# Mutating a nanobody against a mussel CARD domain-containing protein

The target was a CARD domain-containing protein from Mytilus galloprovincialis.

Target sequence: MDRRDQKKLIRNLGRLVAETPTDPVVQYLVDKNILTSELAEDILYQNTSRNKIGQLVFTLARRGPKAFGGFVEALRFNDCEELAEALKCN

Starting nanobody, numbered sequentially along the chain: QVQLQESGGGLVQAGGSLRLSCVASGRLSDDDVSVWFRQAPGKERKFVAAIVGSFTWEAESVKGRFTISRDNAKNTVHLQMNSLKPEDTAVYYCHSYDVDTGKDYWGKGTQVTVSS

All structures and binding effects described here were computed, and none were measured.

Design 1 combined p.Val35Lys+p.Phe55Trp+p.Gly102Ser. In the binder, Val35 (CDR1) had rested on target Phe58, Phe55 (CDR2) had covered target Leu13, Val17 and Arg50, and Gly102 (CDR3) had grazed target Arg3. Under these mutations, predicted binding was far worse, with no reliable pose. A charge beside the target's phenyl ring or crowding by tryptophan may have been responsible.

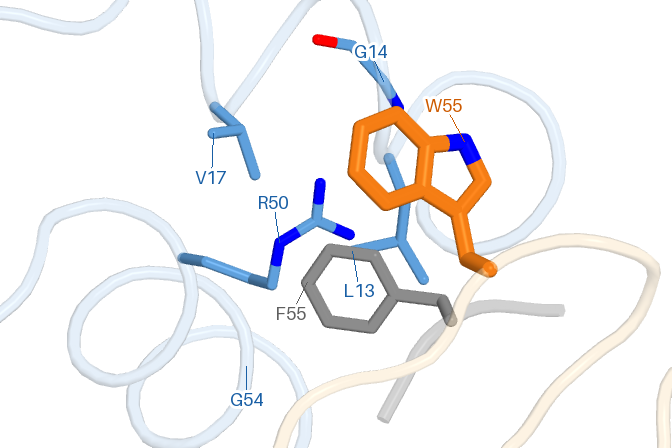
Close-up of p.Phe55Trp near target Leu13, Val17 and Arg50, with the old side chain gray, the new one orange and target residues blue. Only one of the repeated predictions is pictured each time, with dashes for its possible hydrogen bonds; the text counts only contacts that most of the models share.

Design 2 made p.Val35Leu+p.Glu58Tyr+p.Gly102Gln, changing the same two neighbors of target Phe58 and Arg3, plus Glu58 (CDR2), which had brushed target Gln46 and Asn51. This left the nanobody a stronger predicted binder and became the running best. Leu35 still met target Phe58, Tyr58's backbone hydrogen-bonded to target Asn51, and Gln102 bonded to target Met1's backbone while leaning on Arg3. Elsewhere, binder Asp31 paired with target Arg11 and binder Tyr97 reached target Phe58, though binder Asp100 lost its backbone bond to Arg3. No single mutation could be credited.

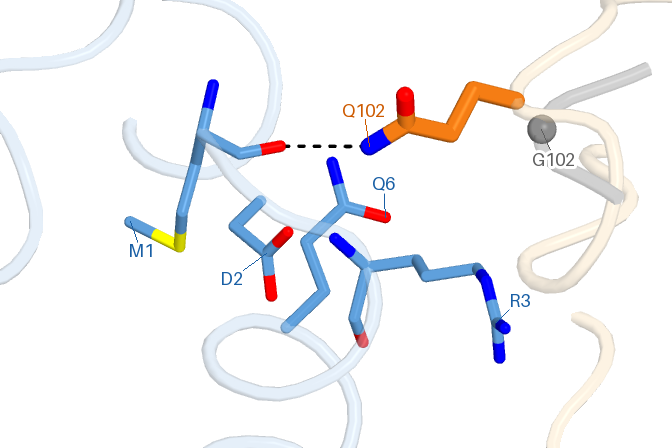
Close-up of p.Gly102Gln near target Met1, Arg3 and Gln6.

Design 3 tried p.Tyr58Leu at the binder residue whose backbone bonded to target Asn51. The computed result was much weaker binding than the running best, without a trustworthy pose. The contacts did not explain this, since leucine offers the same backbone groups.

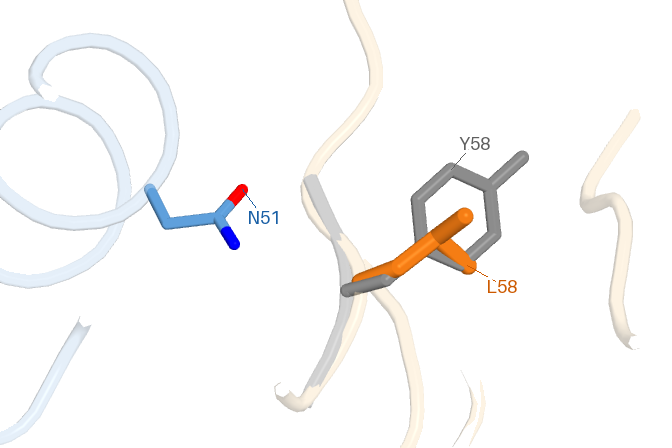
Close-up of p.Tyr58Leu beside target Asn51, overlaid on the earlier pose.

Design 4 introduced p.Trp57Ser in CDR2, where the tryptophan had lain against target Asn51 and Gly54 and hydrogen-bonded to Gln55. Should this mutation be made, the prediction ran, recognition would deteriorate sharply. No convincing complex emerged. Glycine leaves a helix surface open to a broad ring, and serine was probably too small to cover it.

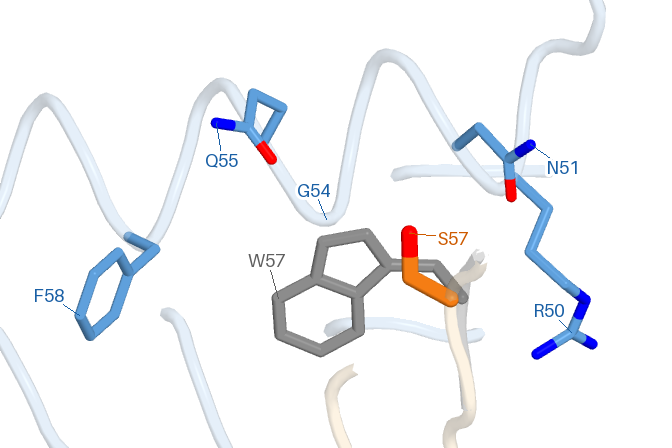
Close-up of p.Trp57Ser near target Asn51, Gly54 and Gln55, overlaid on the earlier pose.

Design 5 made p.Tyr97Thr in CDR3. The tyrosine had hydrogen-bonded to target Gln6 and pressed against Gln6, Phe58 and Arg62. In this variant, predicted recognition was far poorer than in the running best, and the pose was uncertain. Threonine kept a hydroxyl but presumably lacked the reach to span those residues.

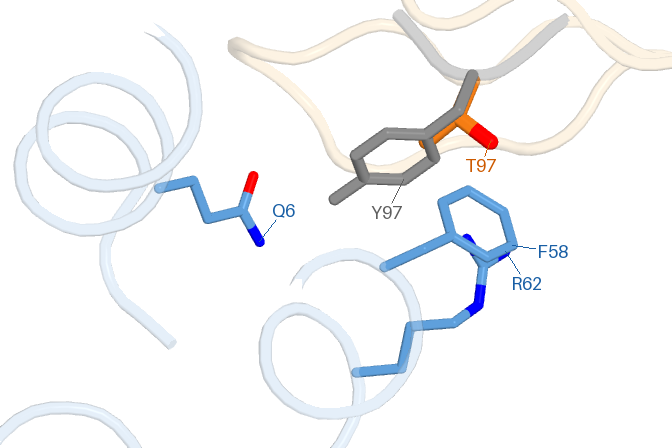
Close-up of p.Tyr97Thr near target Gln6, Phe58 and Arg62, overlaid on the earlier pose.

Design 6 replaced the same tyrosine, still contacting target Gln6, Phe58 and Arg62, through p.Tyr97Arg. Under this mutation, modelled binding was worse. Arg97 touched target Arg62, bringing two positive charges together, which likely cost more than the new packing of binder His95 and Val99 returned. Binder Trp57 also lost its bond to target Gln55.

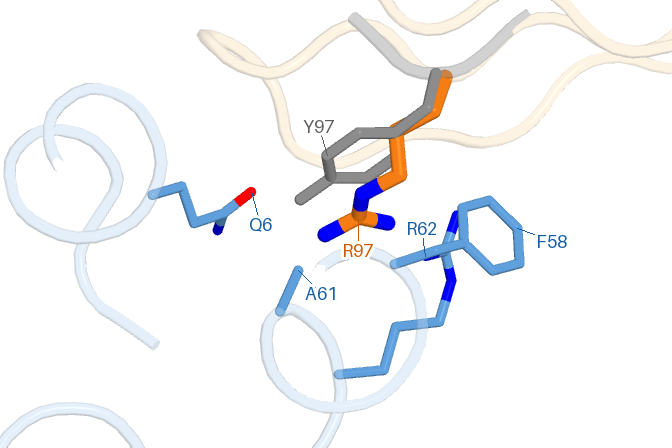
Close-up of p.Tyr97Arg near target Gln6, Phe58 and Arg62.

Design 7 tested p.Asp31Ala in CDR1, where the aspartate had formed a salt bridge with target Arg11. It left the nanobody a much weaker predicted binder, with no dependable placement. Negative charge appeared to matter opposite this basic stretch of the target.

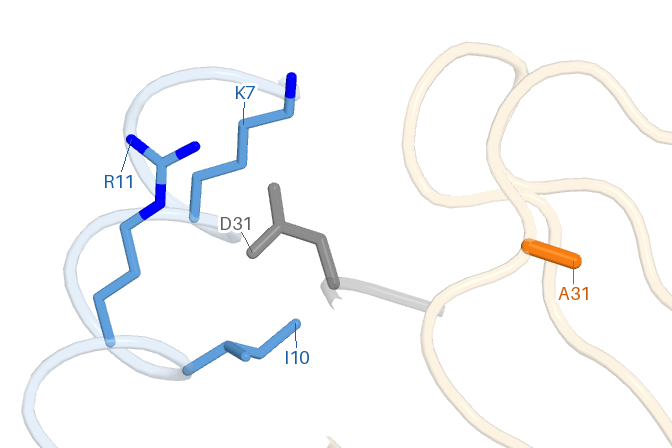
Close-up of p.Asp31Ala near target Lys7, Ile10 and Arg11, overlaid on the earlier pose.

Design 8 applied p.Asp100Glu to the CDR3 residue that had paired with target Lys7. Computed binding was essentially unaltered, and the running best stayed. Glutamate kept the salt bridge, suggesting that the flexible lysine could accommodate a longer acid. Binder Trp57's bond to target Gln55 disappeared without evident cost.

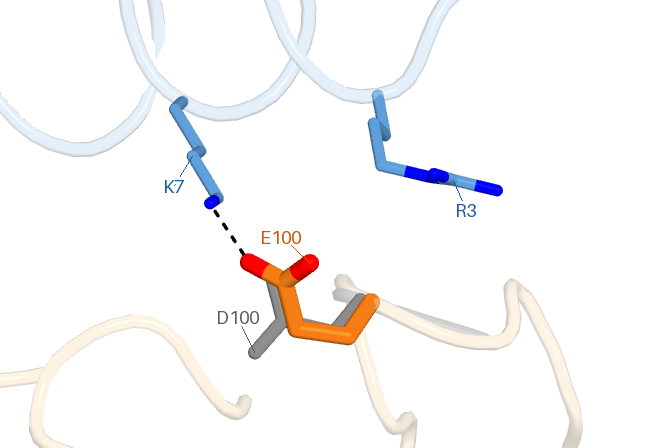
Close-up of p.Asp100Glu near target Arg3 and Lys7.

Design 9 combined p.Tyr97Glu+p.Val99Asp+p.Gln102Tyr in CDR3. On the target, these residues had respectively touched Gln6, Phe58 and Arg62; Lys7; and Met1 and Arg3. With all three changed, recognition was expected to deteriorate greatly, and no reliable pose was found. Extra acids were not enough despite the basic surroundings, perhaps because they replaced useful packing, although the mutations could not be separated.

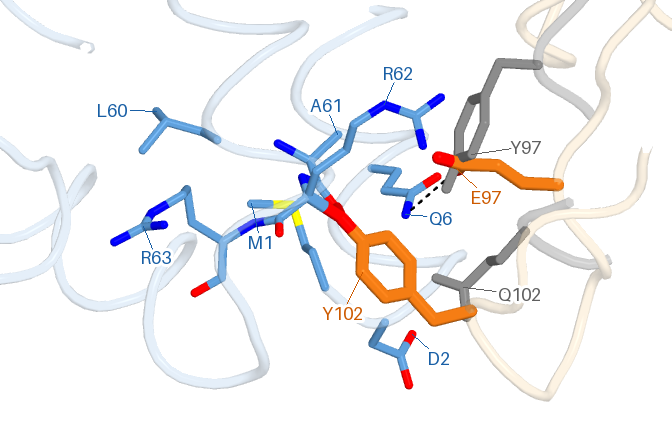
Close-up of p.Tyr97Glu+p.Gln102Tyr near target Met1, Gln6 and Arg62.

Design 10 made p.Trp57Leu at the binder ring lying over target Asn51 and Gly54 and bonding to Gln55. In this variant, modelled recognition fell far below the running best, without a credible complex. Hydrophobicity alone seemed insufficient, as branched leucine offers neither a flat face nor a side-chain hydrogen-bond donor.

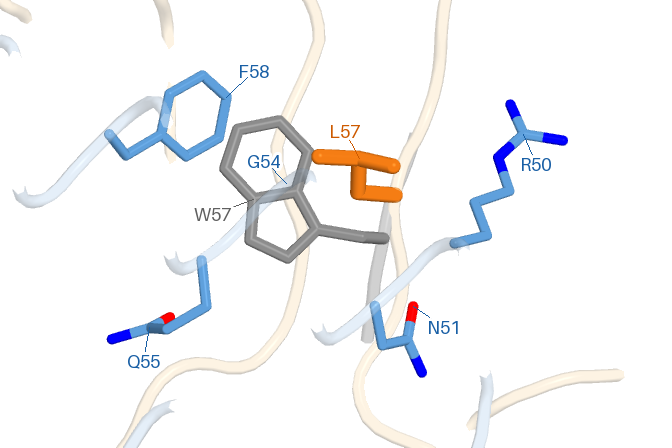
Close-up of p.Trp57Leu near target Asn51, Gly54 and Gln55.

Design 11 joined p.Leu35Phe+p.Thr56Ser+p.Tyr97Phe. Binder Leu35 had rested on target Phe58, Thr56 (CDR2) had skimmed target Arg50, and Tyr97 had contacted target Gln6, Phe58 and Arg62. Under these mutations, predicted binding was worse. Ser56 gained a backbone bond to Arg50, but Phe35 hardly reached target Phe58, and Phe97 lost both that contact and the bond to Gln6. Either phenylalanine could have contributed.

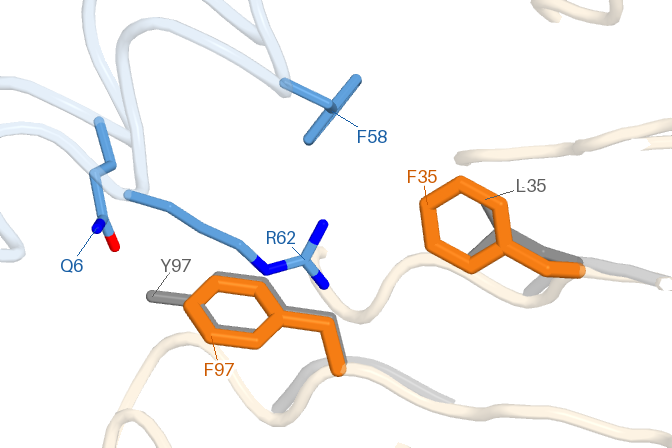
Close-up of p.Leu35Phe+p.Tyr97Phe near target Gln6, Phe58 and Arg62.

Design 12 tried p.Asp100Asn at the binder's salt bridge to target Lys7. It left the nanobody a far weaker binder in the prediction, with its position unresolved. Asparagine is similar in shape but neutral, so, given that glutamate had been tolerated, charge was probably what counted.

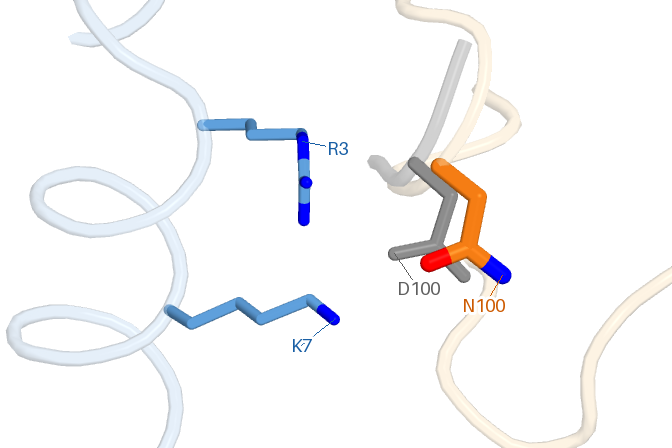
Close-up of p.Asp100Asn near target Arg3 and Lys7, overlaid on the earlier pose.

Design 13 combined p.Phe55Tyr+p.Asp100Glu+p.Gln102Gly. Binder Phe55 had nestled among target Leu13, Val17, Arg50 and Gly54, Asp100 had paired with target Lys7, and Gln102 had engaged target Met1 and Arg3. The computation gave much weaker binding and no firm pose. Glu100 had been harmless alone, so suspicion fell on a hydroxyl entering a largely hydrophobic patch, or on losing Gln102's contacts.

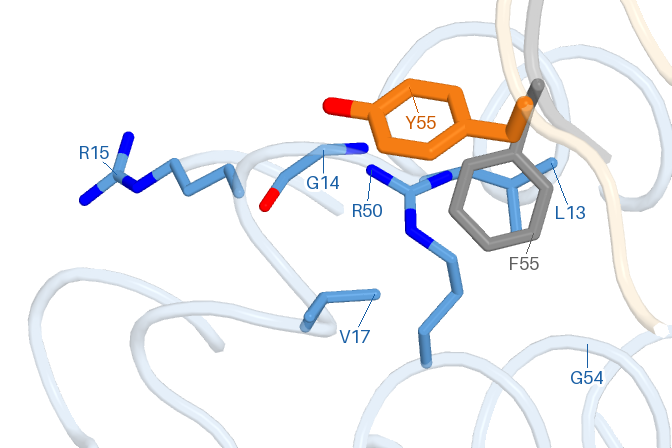
Close-up of p.Phe55Tyr near target Leu13, Val17 and Arg50, overlaid on the earlier pose.

Design 14 made p.Trp57Phe, again at the binder's contact with target Asn51, Gly54 and Gln55. Were this mutation made, recognition was predicted to deteriorate severely. No reliable pose remained. With serine, leucine and phenylalanine all falling short, the site seemed to need the indole's breadth, possibly along with its NH group.

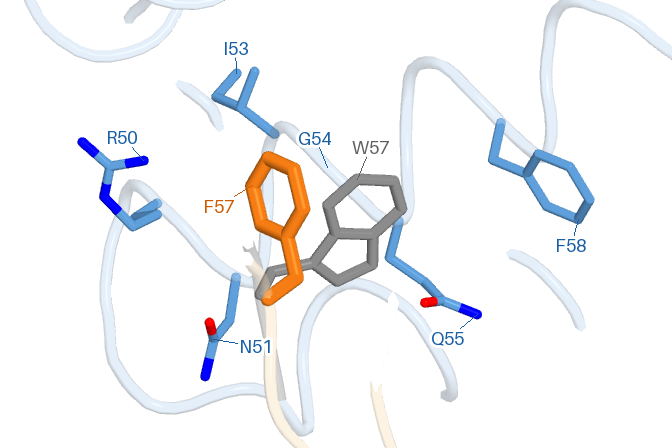
Close-up of p.Trp57Phe near target Asn51, Gly54 and Gln55, overlaid on the earlier pose.

Design 15 introduced p.Val99Leu+p.Asp100Glu+p.Gln102Asn. The first two binder residues had contacted target Lys7, and the third target Met1 and Arg3. In this variant, computed recognition was much poorer than in the running best, and the pose was doubtful. The shorter amide may have missed Met1, or the changes may together have disturbed CDR3.

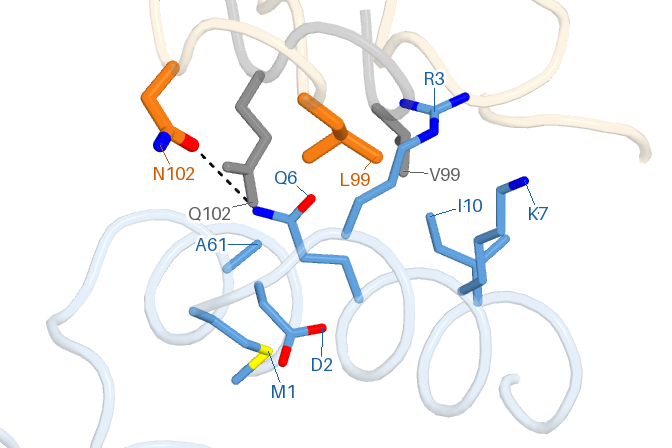
Close-up of p.Val99Leu+p.Gln102Asn near target Met1, Arg3 and Lys7.

Design 16 tested p.Tyr58Ser at the binder's backbone link to target Asn51. Under this mutation, predicted binding was better, and it became the running best. The backbone bond persisted, so the contacts did not explain the gain. Serine and tyrosine both carry a hydroxyl that leucine lacks, hinting that polarity suited this position and a ring was unnecessary.

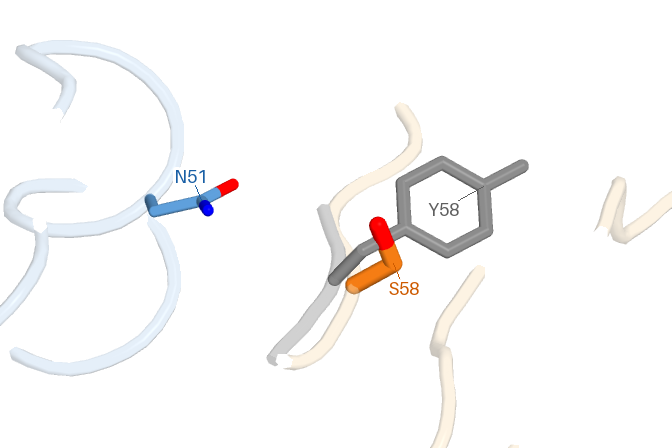
Close-up of p.Tyr58Ser beside target Asn51.

Design 17 made p.Val33Phe in CDR1, where the valine had touched only target Phe58. It left the nanobody a stronger predicted binder and was carried forward. Phe33 reached target Ile10, Val57 and Phe58, probably filling a hydrophobic hollow between helices. Binder Asp31 switched from target Arg11 to Lys7, and binder Val99 gained Arg3 and Gln6, while Tyr97 stopped packing against target Gln6 and Phe58.

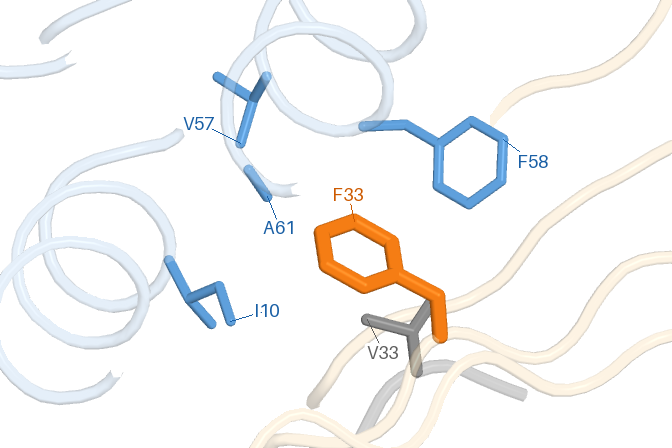
Close-up of p.Val33Phe near target Ile10, Val57 and Phe58.

Design 18 tried p.Val99Trp, where the binder's valine had leaned on target Arg3, Gln6 and Lys7. Computed binding was about the same, so the running best stood. Trp99 touched target Met1, Arg3 and Ala61 and hydrogen-bonded to Gln6, while binder Ser29 and Asp31 gained polar contacts. These gains were apparently offset by three binder residues losing links to the target: Phe33 to Ile10, Tyr97's bond to Gln6, and Asp100 to Lys7.

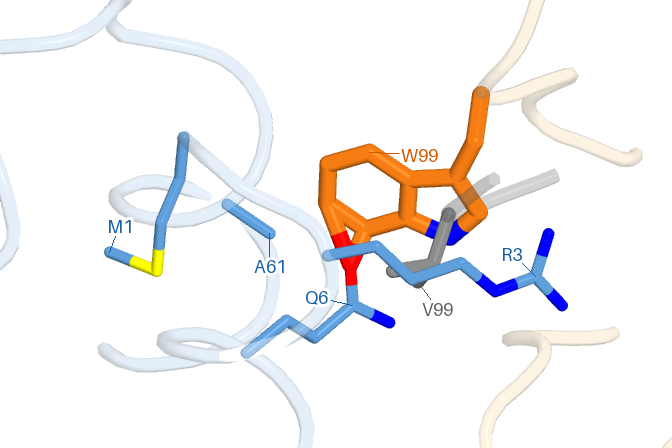
Close-up of p.Val99Trp near target Met1, Arg3, Gln6 and Ala61, with the old binder overlaid on the new pose.

The overall best was design 17, carrying p.Val33Phe+p.Val35Leu+p.Glu58Ser+p.Gly102Gln relative to the start. Its predicted binding was far better than the starting nanobody's, with a confidently modelled interface.

Final sequence: QVQLQESGGGLVQAGGSLRLSCVASGRLSDDDFSLWFRQAPGKERKFVAAIVGSFTWSAESVKGRFTISRDNAKNTVHLQMNSLKPEDTAVYYCHSYDVDTQKDYWGKGTQVTVSS

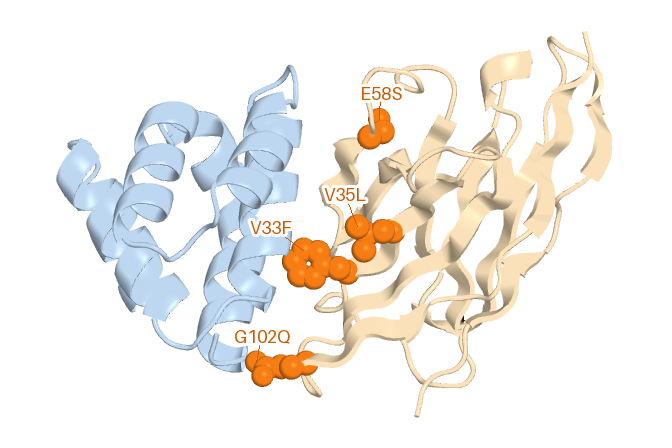
The final complex, with the target pale blue, the binder pale orange and side chains that differ from the start as orange spheres.

The predictions favored a hydrophobic center flanked by charge pairs. In the binder, that meant phenylalanine at 33 against target Ile10, Val57 and Phe58, and tryptophan at 57 over target Asn51, Gly54, Gln55 and Phe58. Tyrosine at 97 bonded to target Gln6 and rested on Arg62. Serine was preferred at 58, in a CDR2 stretch whose backbone bonded to target Arg50 and Asn51. Acids were favored at binder positions 31 and 100, both finally facing target Lys7, while binder Asp104, never varied, paired with target Arg62. Binder Leu35, Phe55 and Gln102 also contributed contacts, but were only changed in combinations, so their individual value remained uncertain.

The predictions argued against shrinking binder Trp57 or Tyr97, neutralizing Asp31 or Asp100, putting leucine at 58, or placing a positive charge beside target Arg62. Added bulk was favored where it reached hydrophobic surface at 33, but brought no net gain at 99, where it displaced existing contacts.